The starting design is a 64-residue minibinder against a bacterial HTH iclR-type domain-containing protein.

Target sequence: MPLLDQKKNKSFLLVLNQLKQIDPEFPIQYAICLAEIAECEGCSLTDLSEKTGLALSTVSRIVGALSNYRQKGEAYGLVDMRVSETERRKKELFLTEKGLHTLTKILSSFE

Starting binder: MSEYEEYFDEAEKDARAEGYSPEAIRQAKEFVRRMLERGEIDPDDVDEIAYAFVKKLYEFNAQQ

The predicted pose of the binder on its target:
Amino acid sequence: MPLLDQKKNKSFLLVLNQLKQIDPEFPIQYAICLAEIAECEGCSLTDLSEKTGLALSTVSRIVGALSNYRQKGEAYGLVDMRVSETERRKKELFLTEKGLHTLTKILSSFE
Amino acid sequence: MSEYEEYFDEAEKDARAEGYSPEAIRQAKEFVRRMLERGEIDPDDVDEIAYAFVKKLYEFNAQQ
Repeated sequence: MPLLDQKKNKSFLLVLNQLKQIDPEFPIQYAICLAEIAECEGCSLTDLSEKTGLALSTVSRIVGALSNYRQKGEAYGLVDMRVSETERRKKELFLTEKGLHTLTKILSSFE
Repeated sequence: MSEYEEYFDEAEKDARAEGYSPEAIRQAKEFVRRMLERGEIDPDDVDEIAYAFVKKLYEFNAQQ
């Protein structure tokens, strides 16, 4: 049996624990959407739907929860949606200051 | 079926599975349909339709 890289496995565990710091029940699809938005700031809900393979209805609800609209508890406040100044119909997704800080902490686990 | 009605059908299924109030779902759909009928949202702007629906769903559900 090949040996697992225990240093990388510890980094993986640290990432998982950082996600739990956001919310003990933080859904993996929310983490995926957060990471996709960070990779392509300025993308639309439709772009996110294509990138994740999730239905537009699903990503719109997830982005709502990541921003200001969550069914239970306080909204996460990690993402913001802005109307494009140059493309009238385009709604653009960005990390908030809190979102950038949170993701920076998660990514520090790989150091 | 129009493209935005397909969105509403999918969004209702998603919202029900997530435990949103059926009444809030109905109210949010109706509110956004009225905006579409009045020309306040372009029916081809699926991003704006999705954004408006999620915002209204949250607002109406909070009133339940």

All structures and binding outcomes here are computational estimates, and none has been measured.

The binder rests on the target through its first and third helices. In helix 1, Tyr7 lies against target Leu56 and Ser57, while Asp14 and the following loop's Glu18 form salt bridges with target Arg61. Helix 3 runs from Val46 and Asp47, which meet target Leu56, Leu45 and Thr46, to Tyr58, beside target Tyr69 and Arg70. Each step mutates the incumbent, the best binder so far.

## Step 1: Asp14Ser

Besides pairing with target Arg61, Asp14 touches Ser57 and hydrogen-bonds to Thr58. For the Asp14Ser variant, we'd expect weaker binding than the incumbent's. No reliable pose emerges, but short, neutral serine probably cannot replace a well-placed carboxylate.

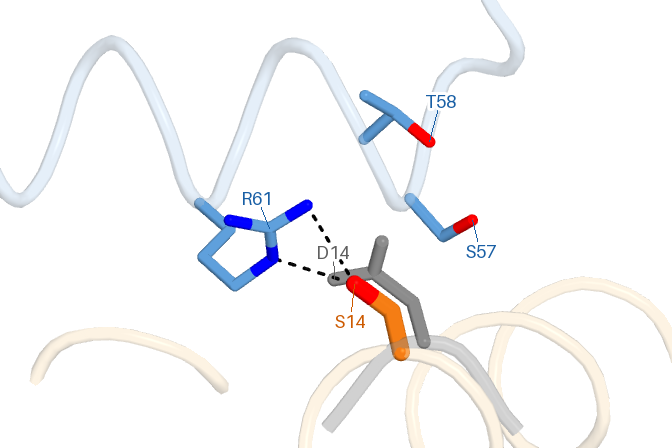
Asp14Ser, with the old side chain gray, the new one orange, and target Ser57, Thr58 and Arg61 blue. The close-ups each come from a single predicted structure, whose polar contacts are dashed; the description keeps to bonds found in a majority of the models.

## Step 2: Ala11Leu + Gly19Lys

Ala11 in helix 1 grazes target Ser57, and the loop backbone at Gly19 hydrogen-bonds to target Gln71. The pair is predicted to be highly detrimental, and its placement is uncertain. Leucine may crowd the interface, or the loop may need glycine's flexibility.

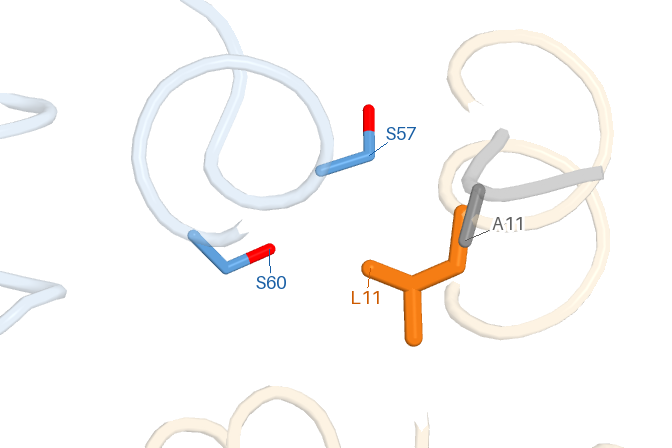
Ala11Leu laid onto the incumbent's pose, near target Ser57 and Ser60.

## Step 3: Glu10Ile + Lys55Arg

Glu10 in helix 1 brushes target Ala55 and Ser57, while Lys55 in helix 3 rests on target Tyr69. Together the mutations loosen modelled binding. There is no dependable pose to show why.

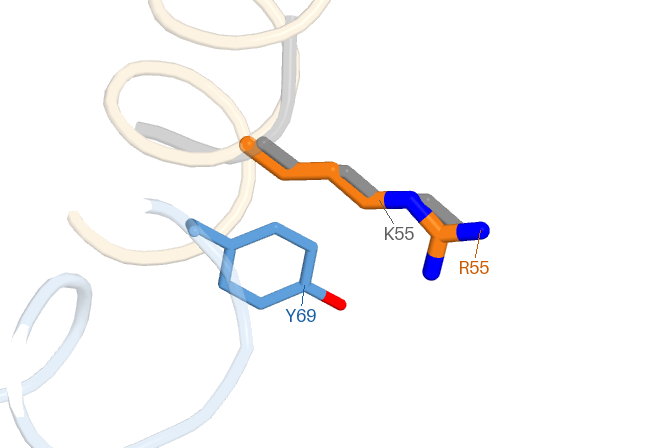
Lys55Arg beside target Tyr69.

## Step 4: Tyr7Met

Tyr7 covers target Leu56 and Ser57 and hydrogen-bonds to Ser60. Tyr7Met is predicted to be roughly binding-neutral, so the starting design stays. Methionine only skims target Leu56, but binder Asp47 and Tyr51 gain contact with target Leu45, which may compensate.

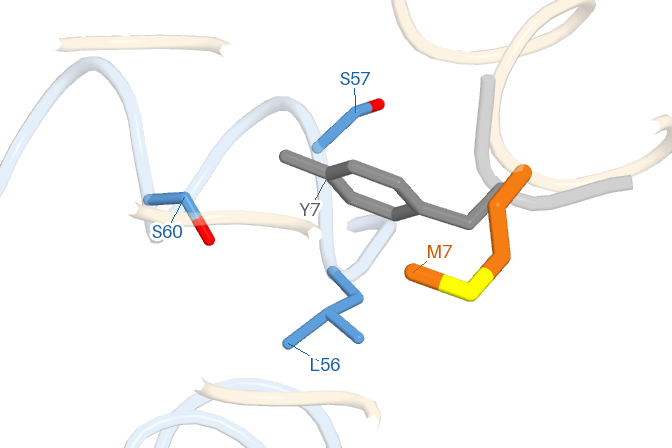
Tyr7Met with target Leu56, Ser57 and Ser60.

## Step 5: Glu18Pro

Glu18 lies against target Arg61 and pairs with its charge. As a result of Glu18Pro, predicted affinity increases greatly, and the variant becomes the incumbent. Proline keeps the contact without the salt bridge, while binder Tyr20 settles on target Arg61 and binder Asp14 on target Thr58. The ring probably holds the loop in a favorable shape.

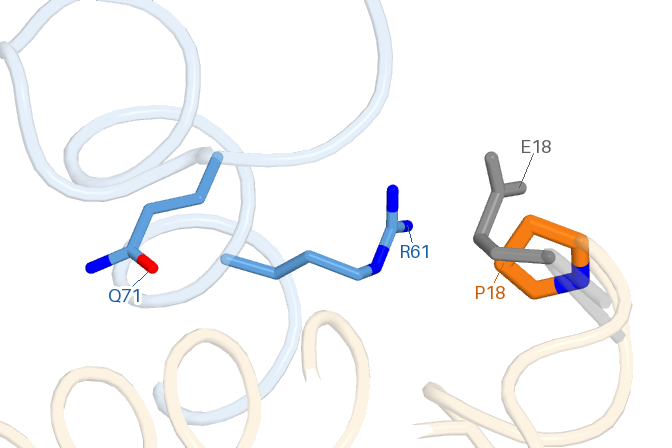
Glu18Pro with target Arg61 and Gln71.

## Step 6: Glu10Ser + Tyr58Ser

Glu10 now touches target Ser57. Tyr58 covers target Gly64, Tyr69 and Arg70 and hydrogen-bonds to the Arg61 backbone. We'd expect this variant to bind much more weakly than the incumbent. Ser10 gains a hydrogen bond to target Ser57, but Ser58 keeps only target Tyr69. That lost coverage is a plausible cause, though neither mutation is isolated.

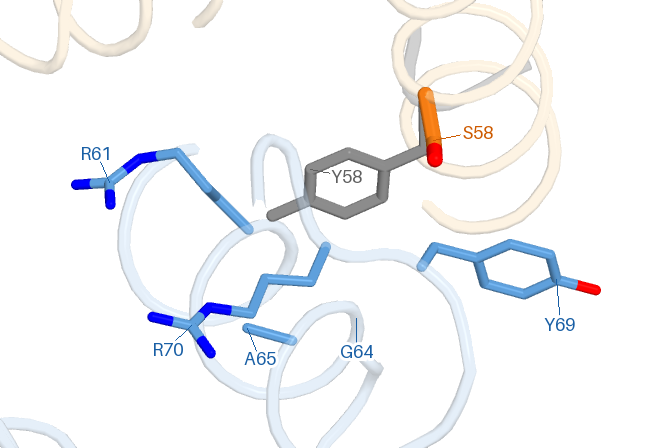
Tyr58Ser with target Arg61, Gly64, Tyr69 and Arg70.

## Step 7: Pro18Ile

Pro18 sits against target Arg61. For computed binding, Pro18Ile is strongly detrimental. Isoleucine touches the same arginine, yet the packing that binder Asp14 and Tyr20 gained with proline disappears. This suggests that backbone shape matters more here than hydrophobicity.

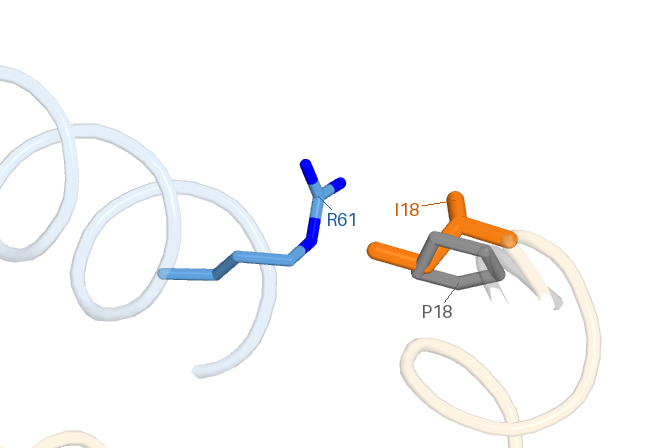
Pro18Ile beside target Arg61.

## Step 8: Glu10Asp + Val54Ile

Glu10 contacts target Ser57, and Val54 in helix 3 meets target Ser60 and Arg61. Built into the incumbent, these mutations loosen predicted binding. Asp10 scarcely reaches its partner, and Ile54 keeps only the arginine. Binder Tyr58 also loses its hydrogen bond to the target backbone, perhaps because the bulkier isoleucine shifts the helix.

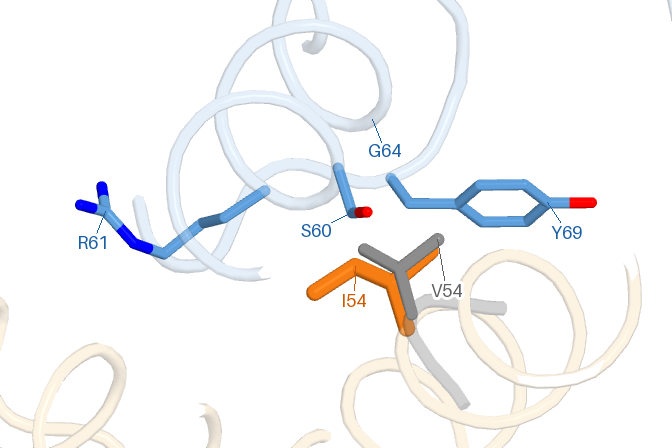
Val54Ile with target Ser60, Arg61, Gly64 and Tyr69.

## Step 9: Tyr58Asn + Asn61Glu

Tyr58 spans target Arg61, Gly64, Tyr69 and Arg70. Near the end of helix 3, binder Asn61 makes a backbone hydrogen bond to target Lys72. The pair is predicted to help binding and is carried forward.

Asn58 still touches target Tyr69 and Arg70 and hydrogen-bonds to the backbone of Tyr69 and Gln71. Binder Pro18 and Tyr20 also gain hydrogen bonds to target Gln71, which Glu61 only brushes. A compact amide likely suits this loop's exposed backbone, although the two mutations cannot be credited separately.

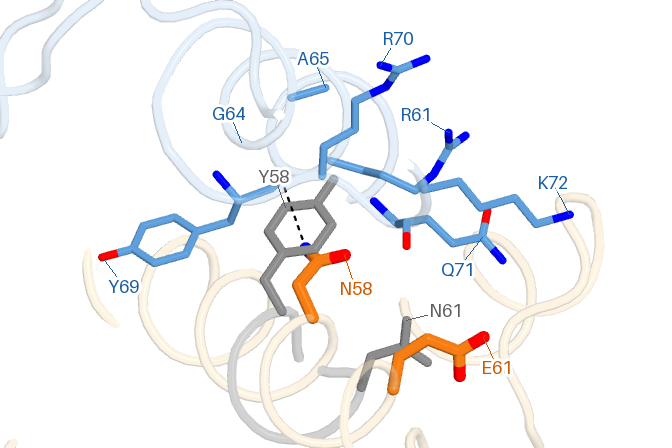
Tyr58Asn + Asn61Glu with target Tyr69, Arg70, Gln71 and Lys72.

## Step 10: Val46Ile + Asn58Arg

Val46 touches target Leu56, and Asn58 bonds to the target backbone at Tyr69 and Gln71. Expected binding is far weaker than the incumbent's. Ile46 keeps its partner, while Arg58 bonds instead to the backbone of target Glu74, and binder Pro18 and Tyr20 lose their bonds to target Gln71. The long arginine probably disrupts that network.

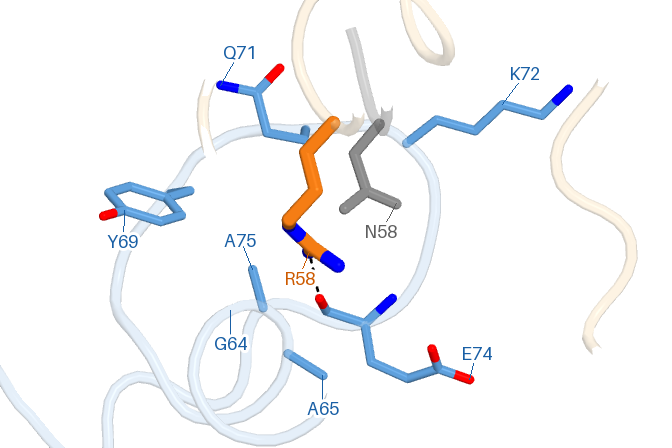
Asn58Arg with target Gly64, Tyr69, Gln71 and Glu74.

## Step 11: Ala11Leu + Tyr51Ile

Ala11 lightly touches target Ser57, and Tyr51 in helix 3 lies on target Tyr69 and Met81. The combination is very detrimental to predicted binding and yields no trustworthy pose. Leu11 is shared with step 2, making crowding there a suspect.

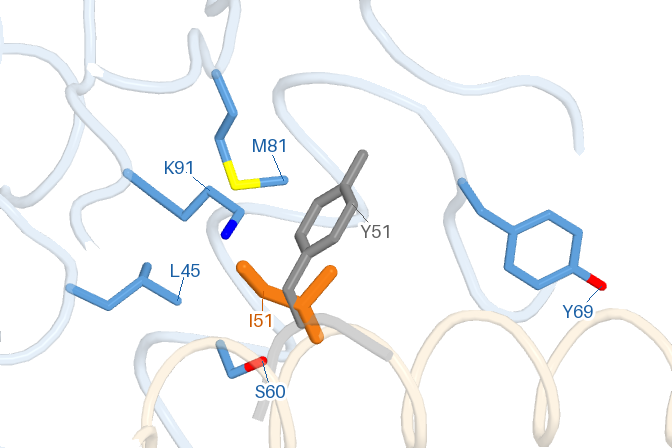
Tyr51Ile with target Leu45, Tyr69, Met81 and Lys91.

## Step 12: Tyr7Lys + Lys55Ile

Tyr7 rests on target Leu56 and Ser57, and Lys55 on target Tyr69. These mutations sharply loosen modelled binding. Ile55 retains its contact, but Lys7 finds no steady partner. A charged side chain is probably poor cover for the target's leucine, where nonpolar methionine is tolerated.

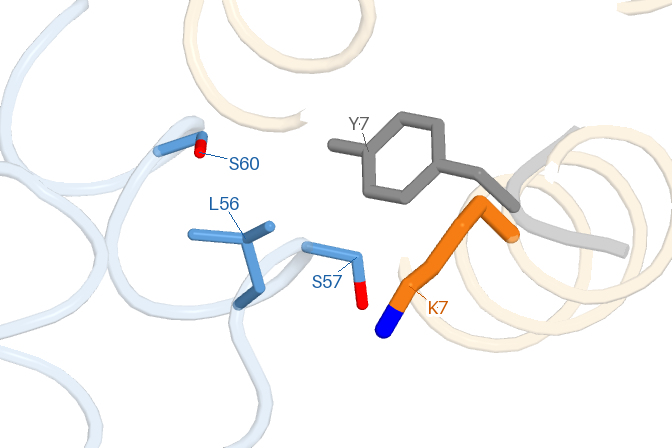
Tyr7Lys with target Leu56, Ser57 and Ser60.

## Step 13: Asp45Tyr + Tyr51Ile

Asp45, in the loop before helix 3, forms a salt bridge with target Lys91, and Tyr51 touches target Tyr69 and Met81. The pair helps predicted binding, giving a new incumbent.

Tyr45 lies against target Arg89, and Ile51 fits among target Leu45, Met81 and Lys91. Binder Glu48 switches its salt bridge from target Lys91 to Arg89. An aromatic ring on arginine and a branched hydrocarbon in a largely nonpolar patch could both contribute. The result also points further toward Leu11 as the trouble in step 11.

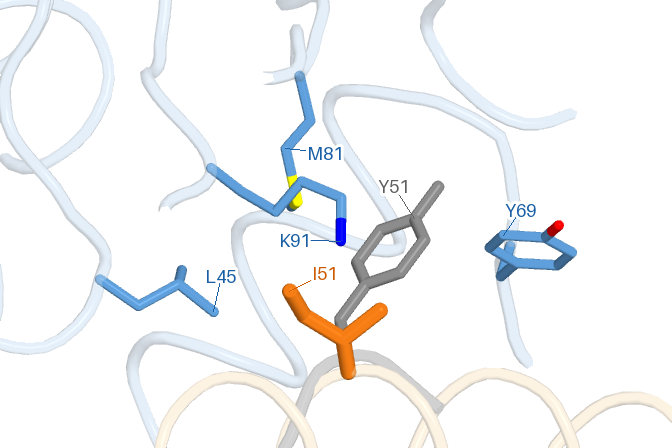
Tyr51Ile among target Leu45, Tyr69, Met81 and Lys91.

## Step 14: Pro18Glu + Glu61Ala

Pro18 touches target Arg61 and bonds through its backbone to target Gln71, which Glu61 grazes. With both mutated, computed affinity decreases steeply. Glu18 restores the salt bridge, but Ala61 has no lasting contact and binder Asp14 loses its packing against target Thr58. Charge pairing seems a poor substitute for proline's shape.

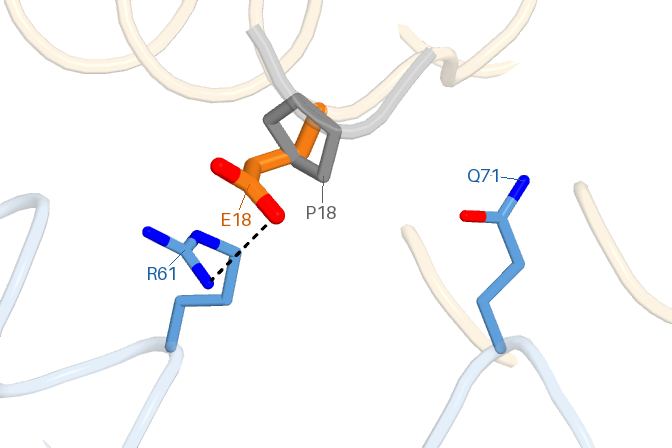
Pro18Glu with target Arg61 and Gln71.

## Step 15: Ala11Phe + Tyr45Ser

Ala11 just reaches target Ser57, and Tyr45 leans on target Arg89. We'd expect far weaker binding than the incumbent's. With no reliable pose, either added bulk at 11 or the missing ring at 45 could be responsible.

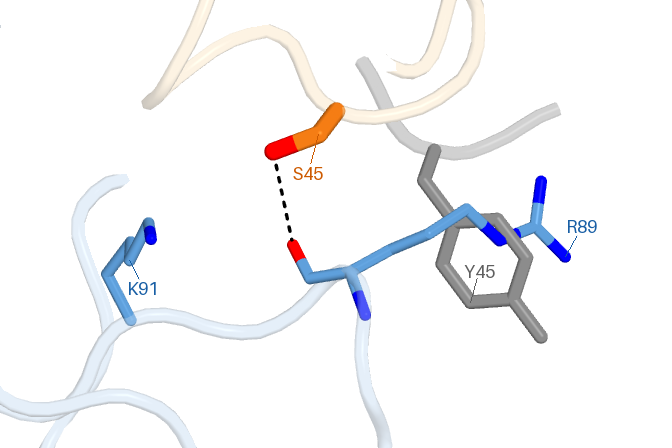
Tyr45Ser with target Arg89 and Lys91.

## Step 16: Tyr20Ser

Tyr20, in the loop after helix 1, rests against target Gln71. Tyr20Ser alone is predicted to be severely detrimental. The pose is uncertain, but the ring likely supports both that contact and the binder's own loop.

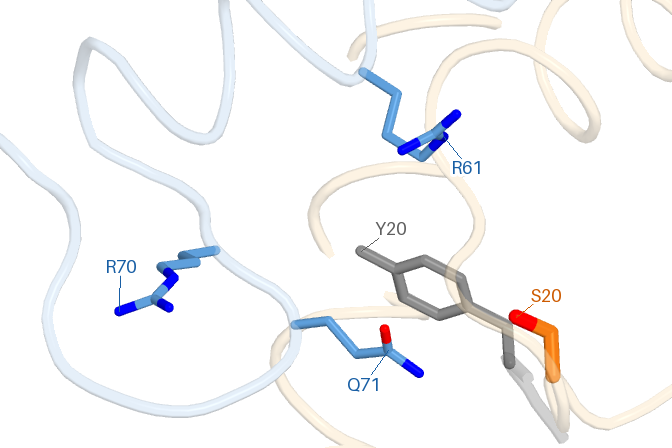
Tyr20Ser laid onto the incumbent's pose, near target Arg61, Arg70 and Gln71.

## Step 17: Glu10Tyr + Tyr45Asp

Glu10 now touches target Ala55, and Tyr45 target Arg89. The mutations greatly loosen predicted binding and leave no convincing pose. Tyrosine may be too large at 10, or this incumbent may depend on the ring at 45.

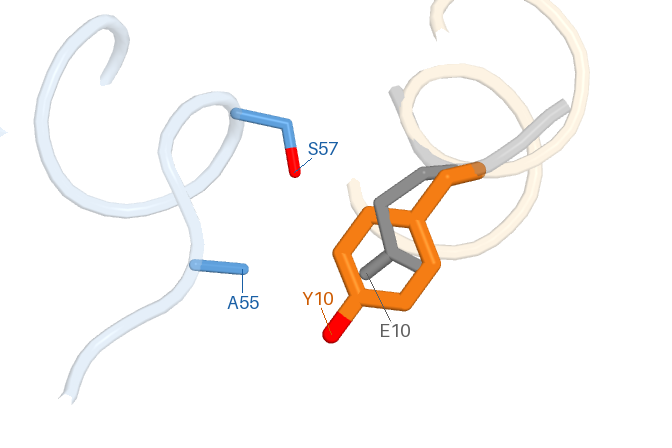
Glu10Tyr with target Ala55 and Ser57.

## Step 18: Asp14Glu + Tyr20Arg

Asp14 engages target Ser57, Thr58 and Arg61, while Tyr20 contacts target Gln71. The pair strongly hinders modelled binding, and its placement is unresolved. Glutamate may overreach the aspartate's site, and Arg20 both removes the ring and may be repelled by the target's nearby arginines.

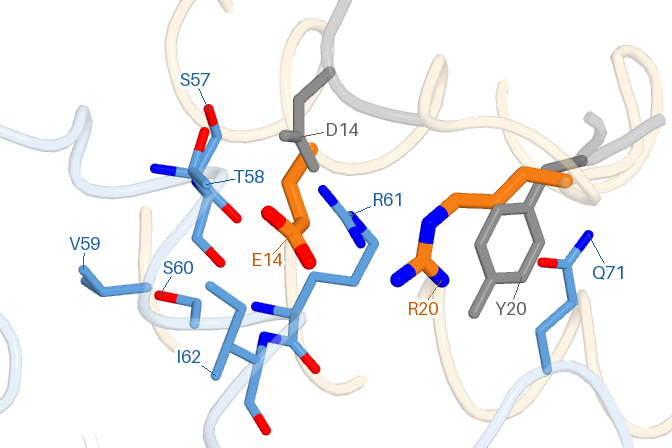
Asp14Glu + Tyr20Arg laid onto the incumbent's pose, near target Ser57, Thr58, Arg61 and Gln71.

## The final design

The best design comes from step 13 and carries Glu18Pro + Asp45Tyr + Tyr51Ile + Tyr58Asn + Asn61Glu. It is predicted to bind far better than the start, with a confidently modelled interface.

Final binder: MSEYEEYFDEAEKDARAPGYSPEAIRQAKEFVRRMLERGEIDPDYVDEIAIAFVKKLNEFEAQQ

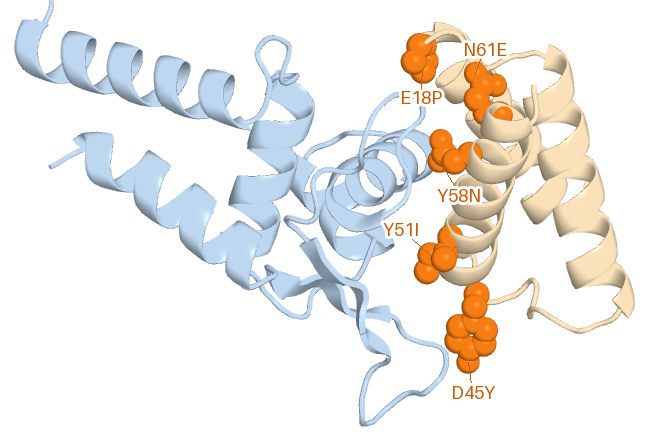
The final complex, with the target pale blue, the binder pale orange and side chains that differ from the start as orange spheres.

The predictions most clearly favor three binder residues, each tested by single mutation: aspartate at 14 for target Thr58 and Arg61, proline at 18 beside that arginine, and tyrosine at 20 against target Gln71. Binder position 7 appears to need a large, uncharged side chain over target Leu56.

On evidence from paired mutations, they also favor an aromatic ring at 45 against target Arg89, isoleucine at 51 against target Leu45 and Met81, and asparagine at 58 for the target's loop backbone. Binder Asp47 and Glu48 supply polar contacts but are untested.

With the same caution, the predictions favor keeping binder Glu10, Val46 and Val54, and avoiding bulk at 11, lysine at 7, and serine or arginine at 58. At position 18, they prefer proline even at the cost of a salt bridge.